# Shaping a minibinder against a death-on-curing toxin

The target is a death-on-curing family toxin from a type II toxin-antitoxin system in the Terrabacteria group. The site spans helices rich in leucine, dotted with charged side chains, and an adjoining loop.

Target sequence: MIYLSKDQILLLHDKLIERYGGSYGVRDDGLLDSAVNAPFQSFDGNDFFPTVTDKAVRLCIGLVRNHPFIDGNKRIGALALLTTLDLNKYHFRISNAELSSVILDLAAGKINDEYLLQWVMDRID

The binder has 92 residues and faces this site with its helices 2 and 4.

Starting sequence: MDEQIKEIKDAIDEVSENSDDVYAFSYVYQDFLDFIEAMAEEGIDYDEALKKLSKLFEYALDKEKKSKNPDDGFLFRIRTILLFDRLKELYK

In silico complex, binder last:
Amino acid sequence: MIYLSKDQILLLHDKLIERYGGSYGVRDDGLLDSAVNAPFQSFDGNDFFPTVTDKAVRLCIGLVRNHPFIDGNKRIGALALLTTLDLNKYHFRISNAELSSVILDLAAGKINDEYLLQWVMDRID
Amino acid sequence: MDEQIKEIKDAIDEVSENSDDVYAFSYVYQDFLDFIEAMAEEGIDYDEALKKLSKLFEYALDKEKKSKNPDDGFLFRIRTILLFDRLKELYK
């Protein structure tokens, strides 16, 4: 099981800003820590997000909705989802257009957490 | 190793010529992960493994410059640091 560290997310975000524009930097470090740590929350020894897919989706939701960066929160959320699945060798069958569309819907409040999880699960082999 | 390297180069060629799909780059990325794991399992010296990974990445970078979708190539490229992090971790 391989997961992105906070430092790896920061590096990837810097590269996204360098390429696509916007302001560098973390808007709220506490919200970033919350997004990075949320996938690993547990209660009484039971993980809230037990699978790789659960954790990848939770990380994405946190980065998009907590808005921890000044800019690029949607892009880093999408990239974190894809990268976590790739690091754990899931075959995610989507196009860039499909991924961009679902992340925009998440950010706009058009879909909820359960919808995104099912959407992802329907597209992995 | 030489056969696996050839297969990965063939996959890179296919993706660079035909695909602007994130799915296609995911297969190449995972082939790199498999290569890193295979080198570690065979006990290839770290410096030699690092050279082999770097050379294969340089091949991918050269082909990526000719890709129909430079954004997908860019996303593959920036995630390469994670491949090198993985190599270090397996040799730790």
């Amino acid at each position: 099981m391989i997961y992105l560290s906070k430092d790896q997310i920061l590096l990837l975000h810097d590269k996204l800003i360098e390429r696509y524009g916007g302001s560098y930097g973390v808007r709220d470090d506490g919200l970033l820590d919350s997004a990075v740590n949320a996938p690993f929350q547990s209660f009484d020894g039971n993980d809230f997000f037990p699978t790789v897919t659960d954790k990848a989706v939770r990380l994405c939701i946190g980065l998009v909705r907590n808005h921890p960066f000044i800019d690029g929160n949607k892009r880093i959320g999408a990239l974190a989802l894809l990268t976590t699945l790739d690091l754990n060798k899931y075959h995610f069958r989507i196009s860039n257009a499909e991924l961009s569309s679902v992340i925009l819907d998440l950010a706009a409040g058009k879909i909820n957490d359960e919808y995104l999880l099912q959407w992802v699960m329907d597209r992995i082999d | 190793m030489d056969e696996q390297i050839k297969e990965i180069k063939d996959a890179i060629d296919e993706v660079s010529e035909n695909s602007d799909d994130v799915y296609a780059f995911s297969y190449v990325y995972q082939d790199f992960l498999d290569f890193i794991e295979a080198m570690a399992e065979e006990g290839i010296d770290y410096d030699e493994a690092l050279k082999k990974l770097s050379k294969l990445f340089e091949y991918a970078l050269d082909k990526e410059k000719k890709s129909k979708n430079p954004d997908d190539g860019f996303l593959f490229r920036i995630r390469t640091i994670l491949l090198f992090d993985r190599l270090k971790e397996l040799y730790k």

All structures and binding outcomes here are computed, not measured in experiments. Each variant is built on and compared with the parent, the best design so far, and every substitution is in the binder.

## 1. p.Arg79His

Problem: What happens when histidine replaces Arg79 in binder helix 4?

Solution: Predicted binding is far weaker. Arg79 lies against target Leu79 and Thr83 and forms a salt bridge with target Asp86, whereas the histidine variant cannot be placed reliably. Histidine, shorter and mostly neutral, is probably a poor partner for that acid.

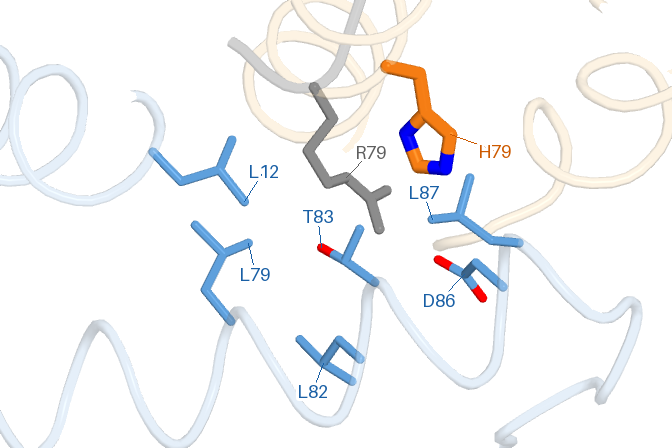
The p.Arg79His site, with the old side chain gray, the new one orange and target residues, including Leu79, Thr83 and Asp86, blue. Each close-up shows one of several predicted models, with close polar atoms joined by dashes; a bond that most other predictions lack is treated as absent in the text.

## 2. p.Ser26Glu + p.Arg79His

Problem: How does the same histidine fare alongside a glutamate in helix 2?

Solution: The pair brings a large predicted loss. In the parent, binder Ser26 and Arg79 both engage target Asp86, the serine through a hydrogen bond. The variant has no dependable binding arrangement, but His79 alone has that effect too, so the glutamate's role is unclear.

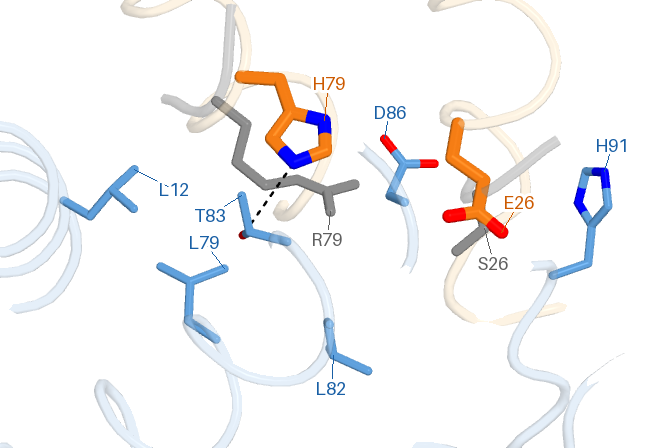
The p.Ser26Glu + p.Arg79His sites with target Thr83, Asp86 and His91.

## 3. p.Phe25Tyr + p.Pro70Lys

Problem: What comes of adding a hydroxyl in helix 2 and exchanging a helix 4 proline for lysine?

Solution: This variant scores above the parent, and both substitutions carry forward. Neither ring at position 25 has a steady target contact. The backbone hydrogen bond from binder Pro70 to target Arg19 gives way to a glancing touch from Lys70, and binder Asp72 loses its hydrogen bond to target Asn96. These contacts do not explain the gain, and neither substitution can be credited alone.

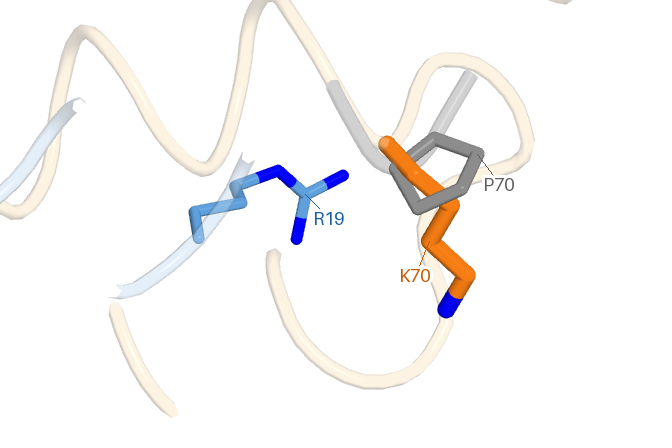
The p.Pro70Lys site beside target Arg19.

## 4. p.Tyr25Arg

Problem: What if the binder's new tyrosine becomes arginine?

Solution: The change is expected to hurt badly. Arg25 only brushes target Asn96, and binder Leu75 leaves target Leu79, although contacts appear at target Ser95 and Asn96. Since Tyr25 has no steady partner on the target, an aromatic ring here may support the binder's own fold.

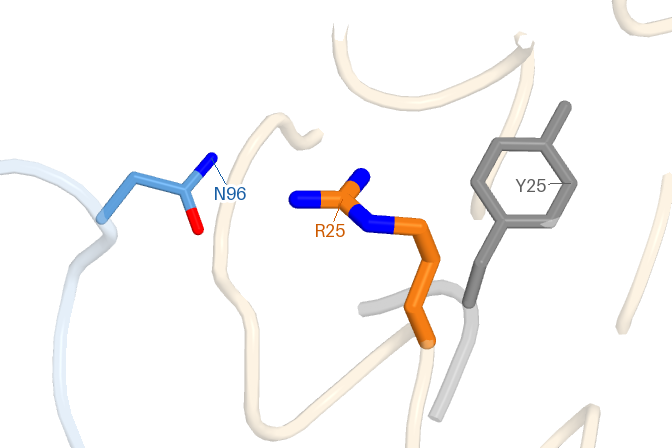
The p.Tyr25Arg site near target Asn96.

## 5. p.Glu37Gln

Problem: Does it matter if this helix 2 acid becomes a neutral amide?

Solution: Predicted binding is essentially unchanged, and the parent stays. Binder Glu37 forms a salt bridge with target Lys89, while Gln37 makes no lasting contact. The bridge may be dispensable because binder Asp34 pairs with the same lysine, which binder Leu33 now also touches.

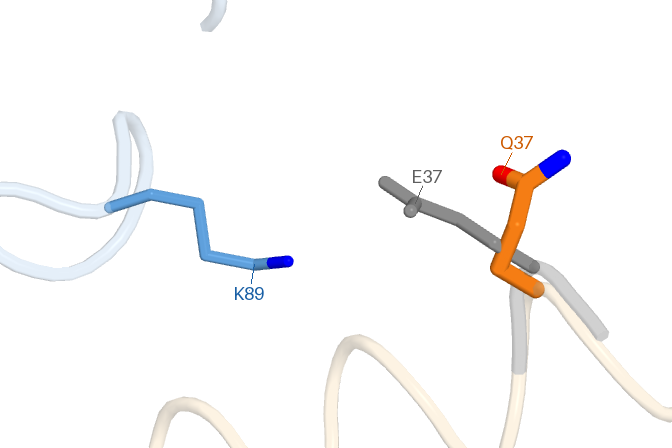
The p.Glu37Gln site with target Lys89.

## 6. p.Tyr29Val

Problem: How does a small, branched side chain compare with tyrosine in helix 2?

Solution: It scores far below the parent. Binder Tyr29 rests on target Asp86 and Leu87, but valine only grazes Asp86. Binder Gln30 also loses its hydrogen bond to that acid, and binder Leu75 parts from target Leu79. Valine seems too short to fill the space.

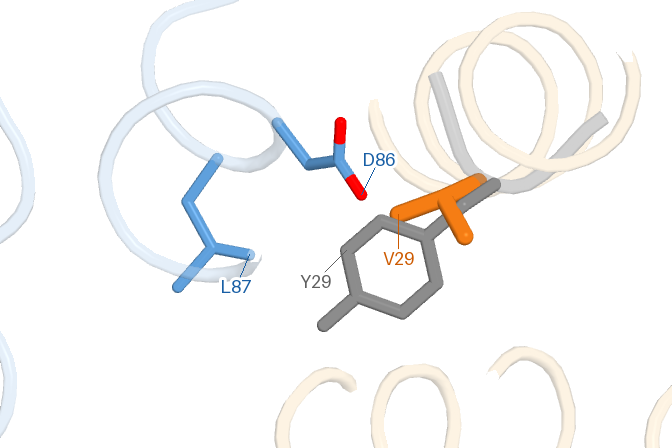
The p.Tyr29Val site with target Asp86 and Leu87.

## 7. p.Asp71His

Problem: What does histidine do in place of this helix 4 aspartate?

Solution: It is computed to be strongly unfavorable. Binder Asp71 forms a salt bridge with target Arg19 and both touches and hydrogen-bonds to target Tyr20. His71 keeps only a faint contact with the arginine, suggesting that this spot prefers a compact, negatively charged group.

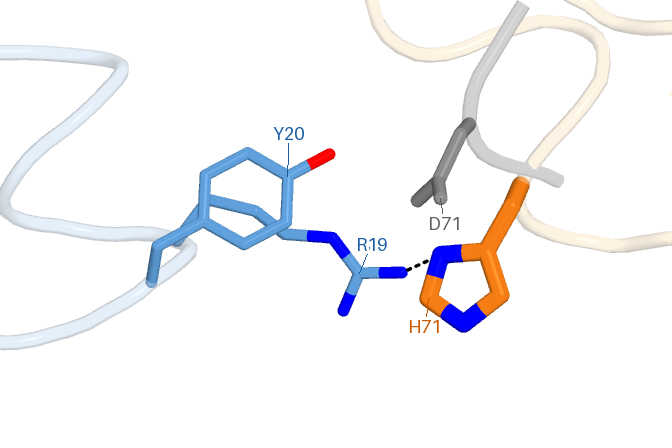
The p.Asp71His site with target Arg19 and Tyr20.

## 8. p.Thr80Leu

Problem: What follows when a helix 4 threonine becomes leucine?

Solution: Predicted binding is stronger, making this the new parent. Neither side chain steadily contacts the target. Next door, binder Arg79 gains packing against target Leu82, while binder Ile81 loses target Leu11. Leucine favors helices more than threonine does, so it may help indirectly by steadying helix 4.

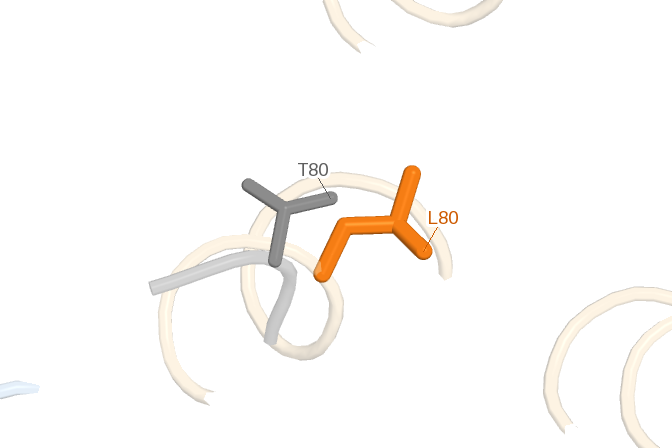
The p.Thr80Leu site, with no target residue near enough to draw.

## 9. p.Asp21Glu + p.Arg79His

Problem: How does this parent respond to a longer loop acid together with histidine at position 79?

Solution: The result is a large predicted loss. Binder Glu21 settles against target Ser95, which Asp21 only skims. His79 keeps the arginine's packing partners but offers target Asp86 a hydrogen bond instead of a salt bridge, and binder Gln30 stops packing against that acid. The missing charge is a plausible cause, though this pair cannot establish it.

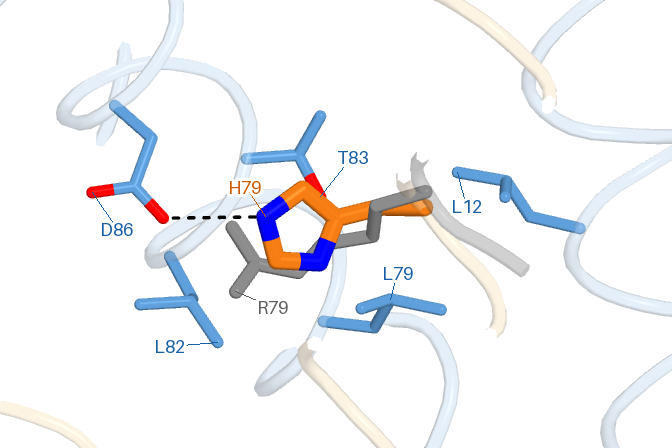
The p.Arg79His site with target Leu79, Leu82, Thr83 and Asp86.

## 10. p.Ser26Glu

Problem: What does the helix 2 glutamate do on its own?

Solution: Predicted binding is weaker. Glu26 reaches target His91 and Phe92, packing against them and hydrogen-bonding to their backbone. However, it replaces serine's hydrogen bond to target Asp86 with a nearby negative charge. That repulsion probably outweighs the added contacts.

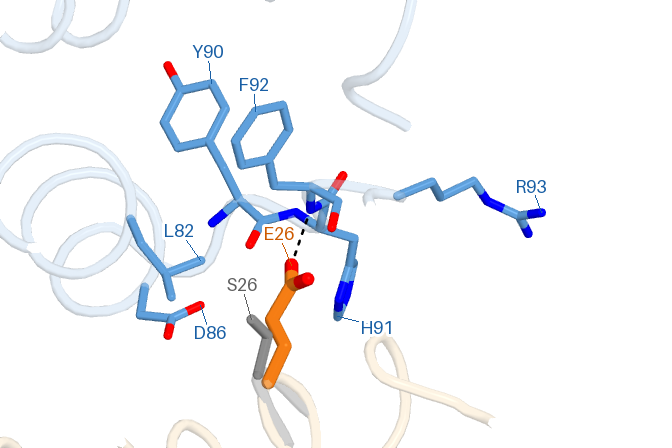
The p.Ser26Glu site with target Asp86, His91 and Phe92.

## 11. p.Phe74Glu + p.Arg79Phe

Problem: What if helix 4 trades a ring for an acid, and an arginine for a ring?

Solution: The combination is computed to be highly unfavorable. In the parent, binder Phe74 lies against target Lys15, Arg19 and Tyr20, while binder Arg79 pairs with target Asp86. The variant's placement is too uncertain to read contacts from, and the loss cannot be assigned to either substitution.

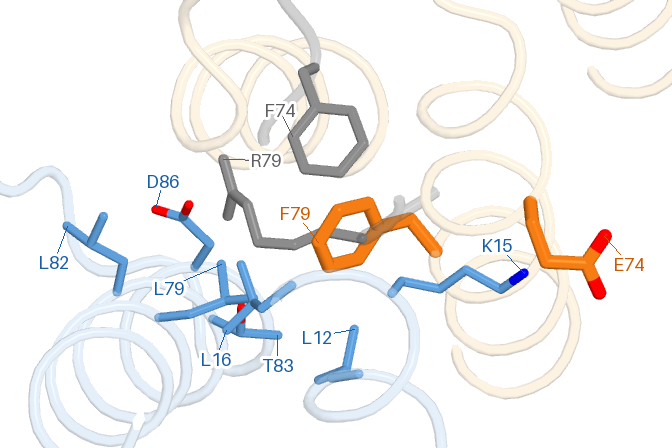
The p.Phe74Glu + p.Arg79Phe sites with target Lys15, Leu79 and Asp86.

## 12. p.Val22Asn

Problem: How does a polar amide compare with valine in helix 2?

Solution: The two score about level, so valine stays. Binder Val22 nestles against target Leu82, Ile94 and Asn96 and shares a backbone hydrogen bond with Ile94. Asn22 holds none of these contacts, while binder Ile81 regains target Leu11. A well-connected residue can apparently be replaceable.

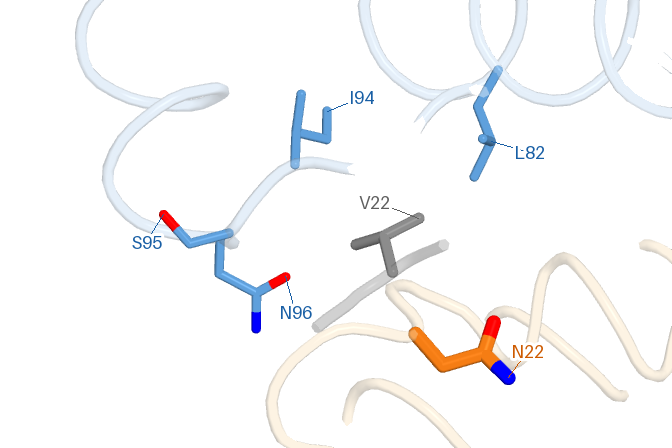
The p.Val22Asn site with target Leu82, Ile94 and Asn96.

## 13. p.Asp21Tyr + p.Phe74Gln

Problem: What results from adding a ring in the loop and removing one from helix 4?

Solution: Predicted binding is much weaker. Binder position 21 stays marginal to target Ile94 and Ser95. Gln74 keeps target Arg19 and Tyr20 but loses Lys15. The salt bridge from binder Asp71 also disappears, as does some packing at target Leu12 and Leu87. Phenylalanine may organize this patch, although its role is not isolated.

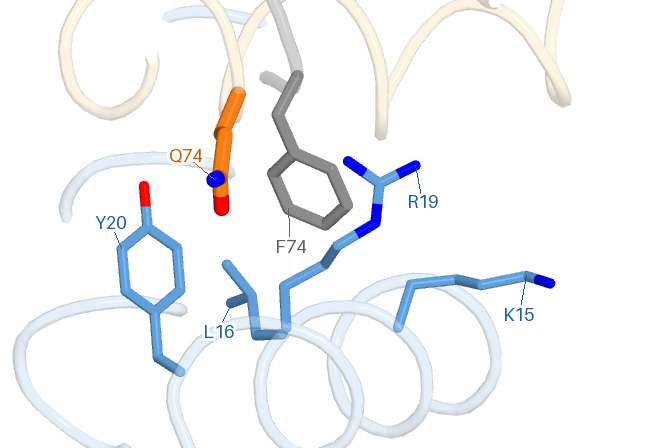
The p.Phe74Gln site with target Lys15, Arg19 and Tyr20.

## 14. p.Asp21Glu

Problem: What does lengthening the loop acid do by itself?

Solution: The prediction hardly moves, and the parent is kept. Glu21 skims target Ile94, much as aspartate does, and binder Arg79 loses touch with target Leu82. Variant 9 differs from this one only by His79, which points to the histidine as the source of that large loss.

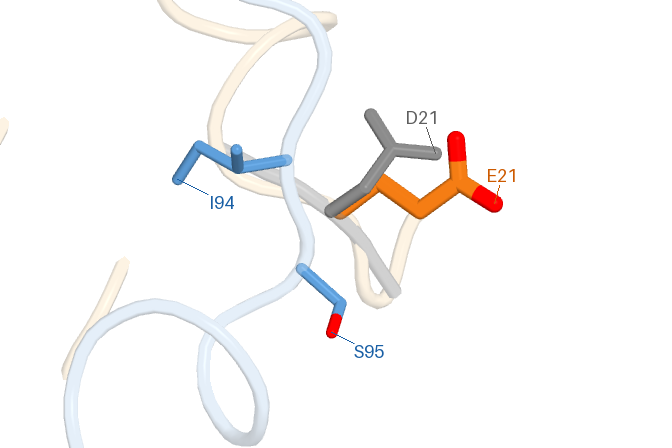
The p.Asp21Glu site near target Ile94 and Ser95.

## 15. p.Leu33Asp + p.Asp34Gly

Problem: What happens when neighbors in helix 2 become aspartate and glycine?

Solution: Together they are expected to hurt. Binder Leu33 covers target Leu87 and Lys89, whereas Asp33 scarcely reaches the lysine. Gly34 gives up the salt bridge to that same residue. Lost packing, lost charge pairing and glycine's flexibility could each contribute.

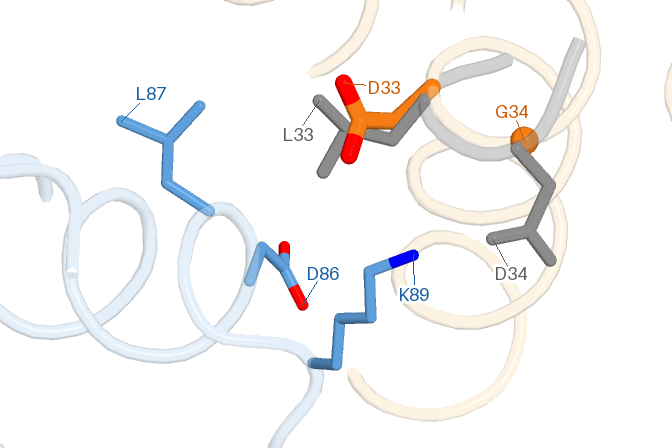
The p.Leu33Asp + p.Asp34Gly sites with target Asp86, Leu87 and Lys89.

## 16. p.Asp21Pro + p.Asp85Ser

Problem: How does the binder fare with proline in the loop and serine in helix 4?

Solution: It scores far below the parent. Pro21 loses aspartate's light touch on the target, and Ser85 lacks Asp85's hydrogen bond to target Gln8. The whole binder shifts, taking its Val22 away from target Leu82, Ile94 and Asn96 as other contacts form. Either a stiffer loop or the missing bond might be responsible.

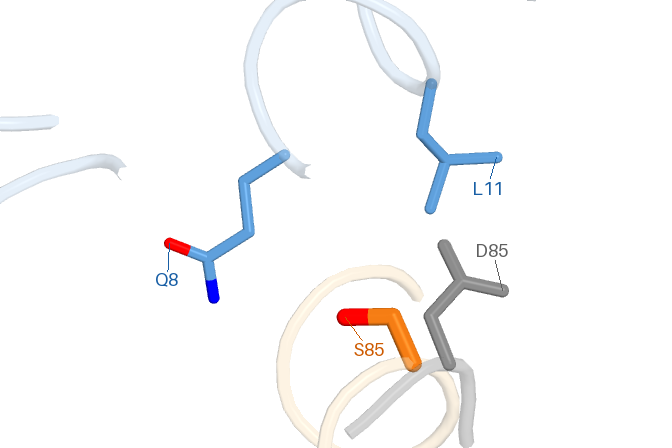
The p.Asp85Ser site with target Gln8 and Leu11, the parent overlaid on the variant's pose.

## 17. p.Leu83His

Problem: What is the effect of histidine in place of this helix 4 leucine?

Solution: There is a predicted loss. Binder Leu83 only just reaches target Leu87, and His83 has no steady contact. So small a change explains little, but a polar ring may disturb packing within the binder.

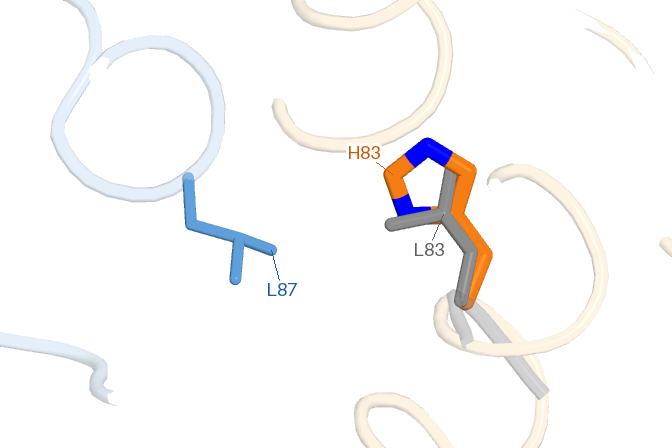
The p.Leu83His site near target Leu87.

## The resulting design

The best design is variant 8, carrying p.Phe25Tyr + p.Pro70Lys + p.Thr80Leu. It scores far above the start, and its interface is predicted with confidence.

Final sequence: MDEQIKEIKDAIDEVSENSDDVYAYSYVYQDFLDFIEAMAEEGIDYDEALKKLSKLFEYALDKEKKSKNKDDGFLFRIRLILLFDRLKELYK

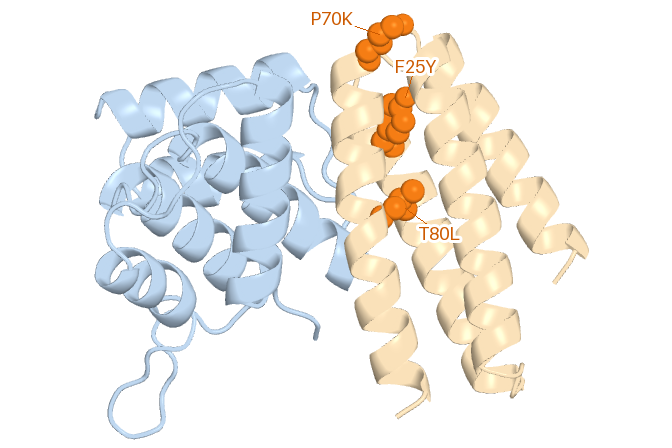
The final complex, with the target pale blue, the binder pale orange and side chains that differ from the start as orange spheres.

## What this target wants

The predictions favor a binder that surrounds target Asp86 with an arginine at position 79, neutral hydrogen-bond donors at 26 and 30, and a large ring at 29. Histidine at 79, glutamate at 26 and valine at 29 are each unfavorable.

Around target Arg19 and Tyr20, they favor binder Asp71 over histidine. Paired substitutions suggest, less firmly, keeping the binder's aromatic Phe74 there, its hydrophobic Leu33 and acidic Asp34 by target Leu87 and Lys89, and its Asp85 by target Gln8. Binder positions 21, 22 and 37 tolerate glutamate, asparagine and glutamine, respectively.

The predicted gains come from positions with little direct contact: binder Tyr25 with Lys70, and Leu80. Arginine at 25 and histidine at 83 are best avoided. Overall, the predictions favor preserving the central polar contacts and backing them with aromatic or hydrophobic side chains that probably hold the helices in place.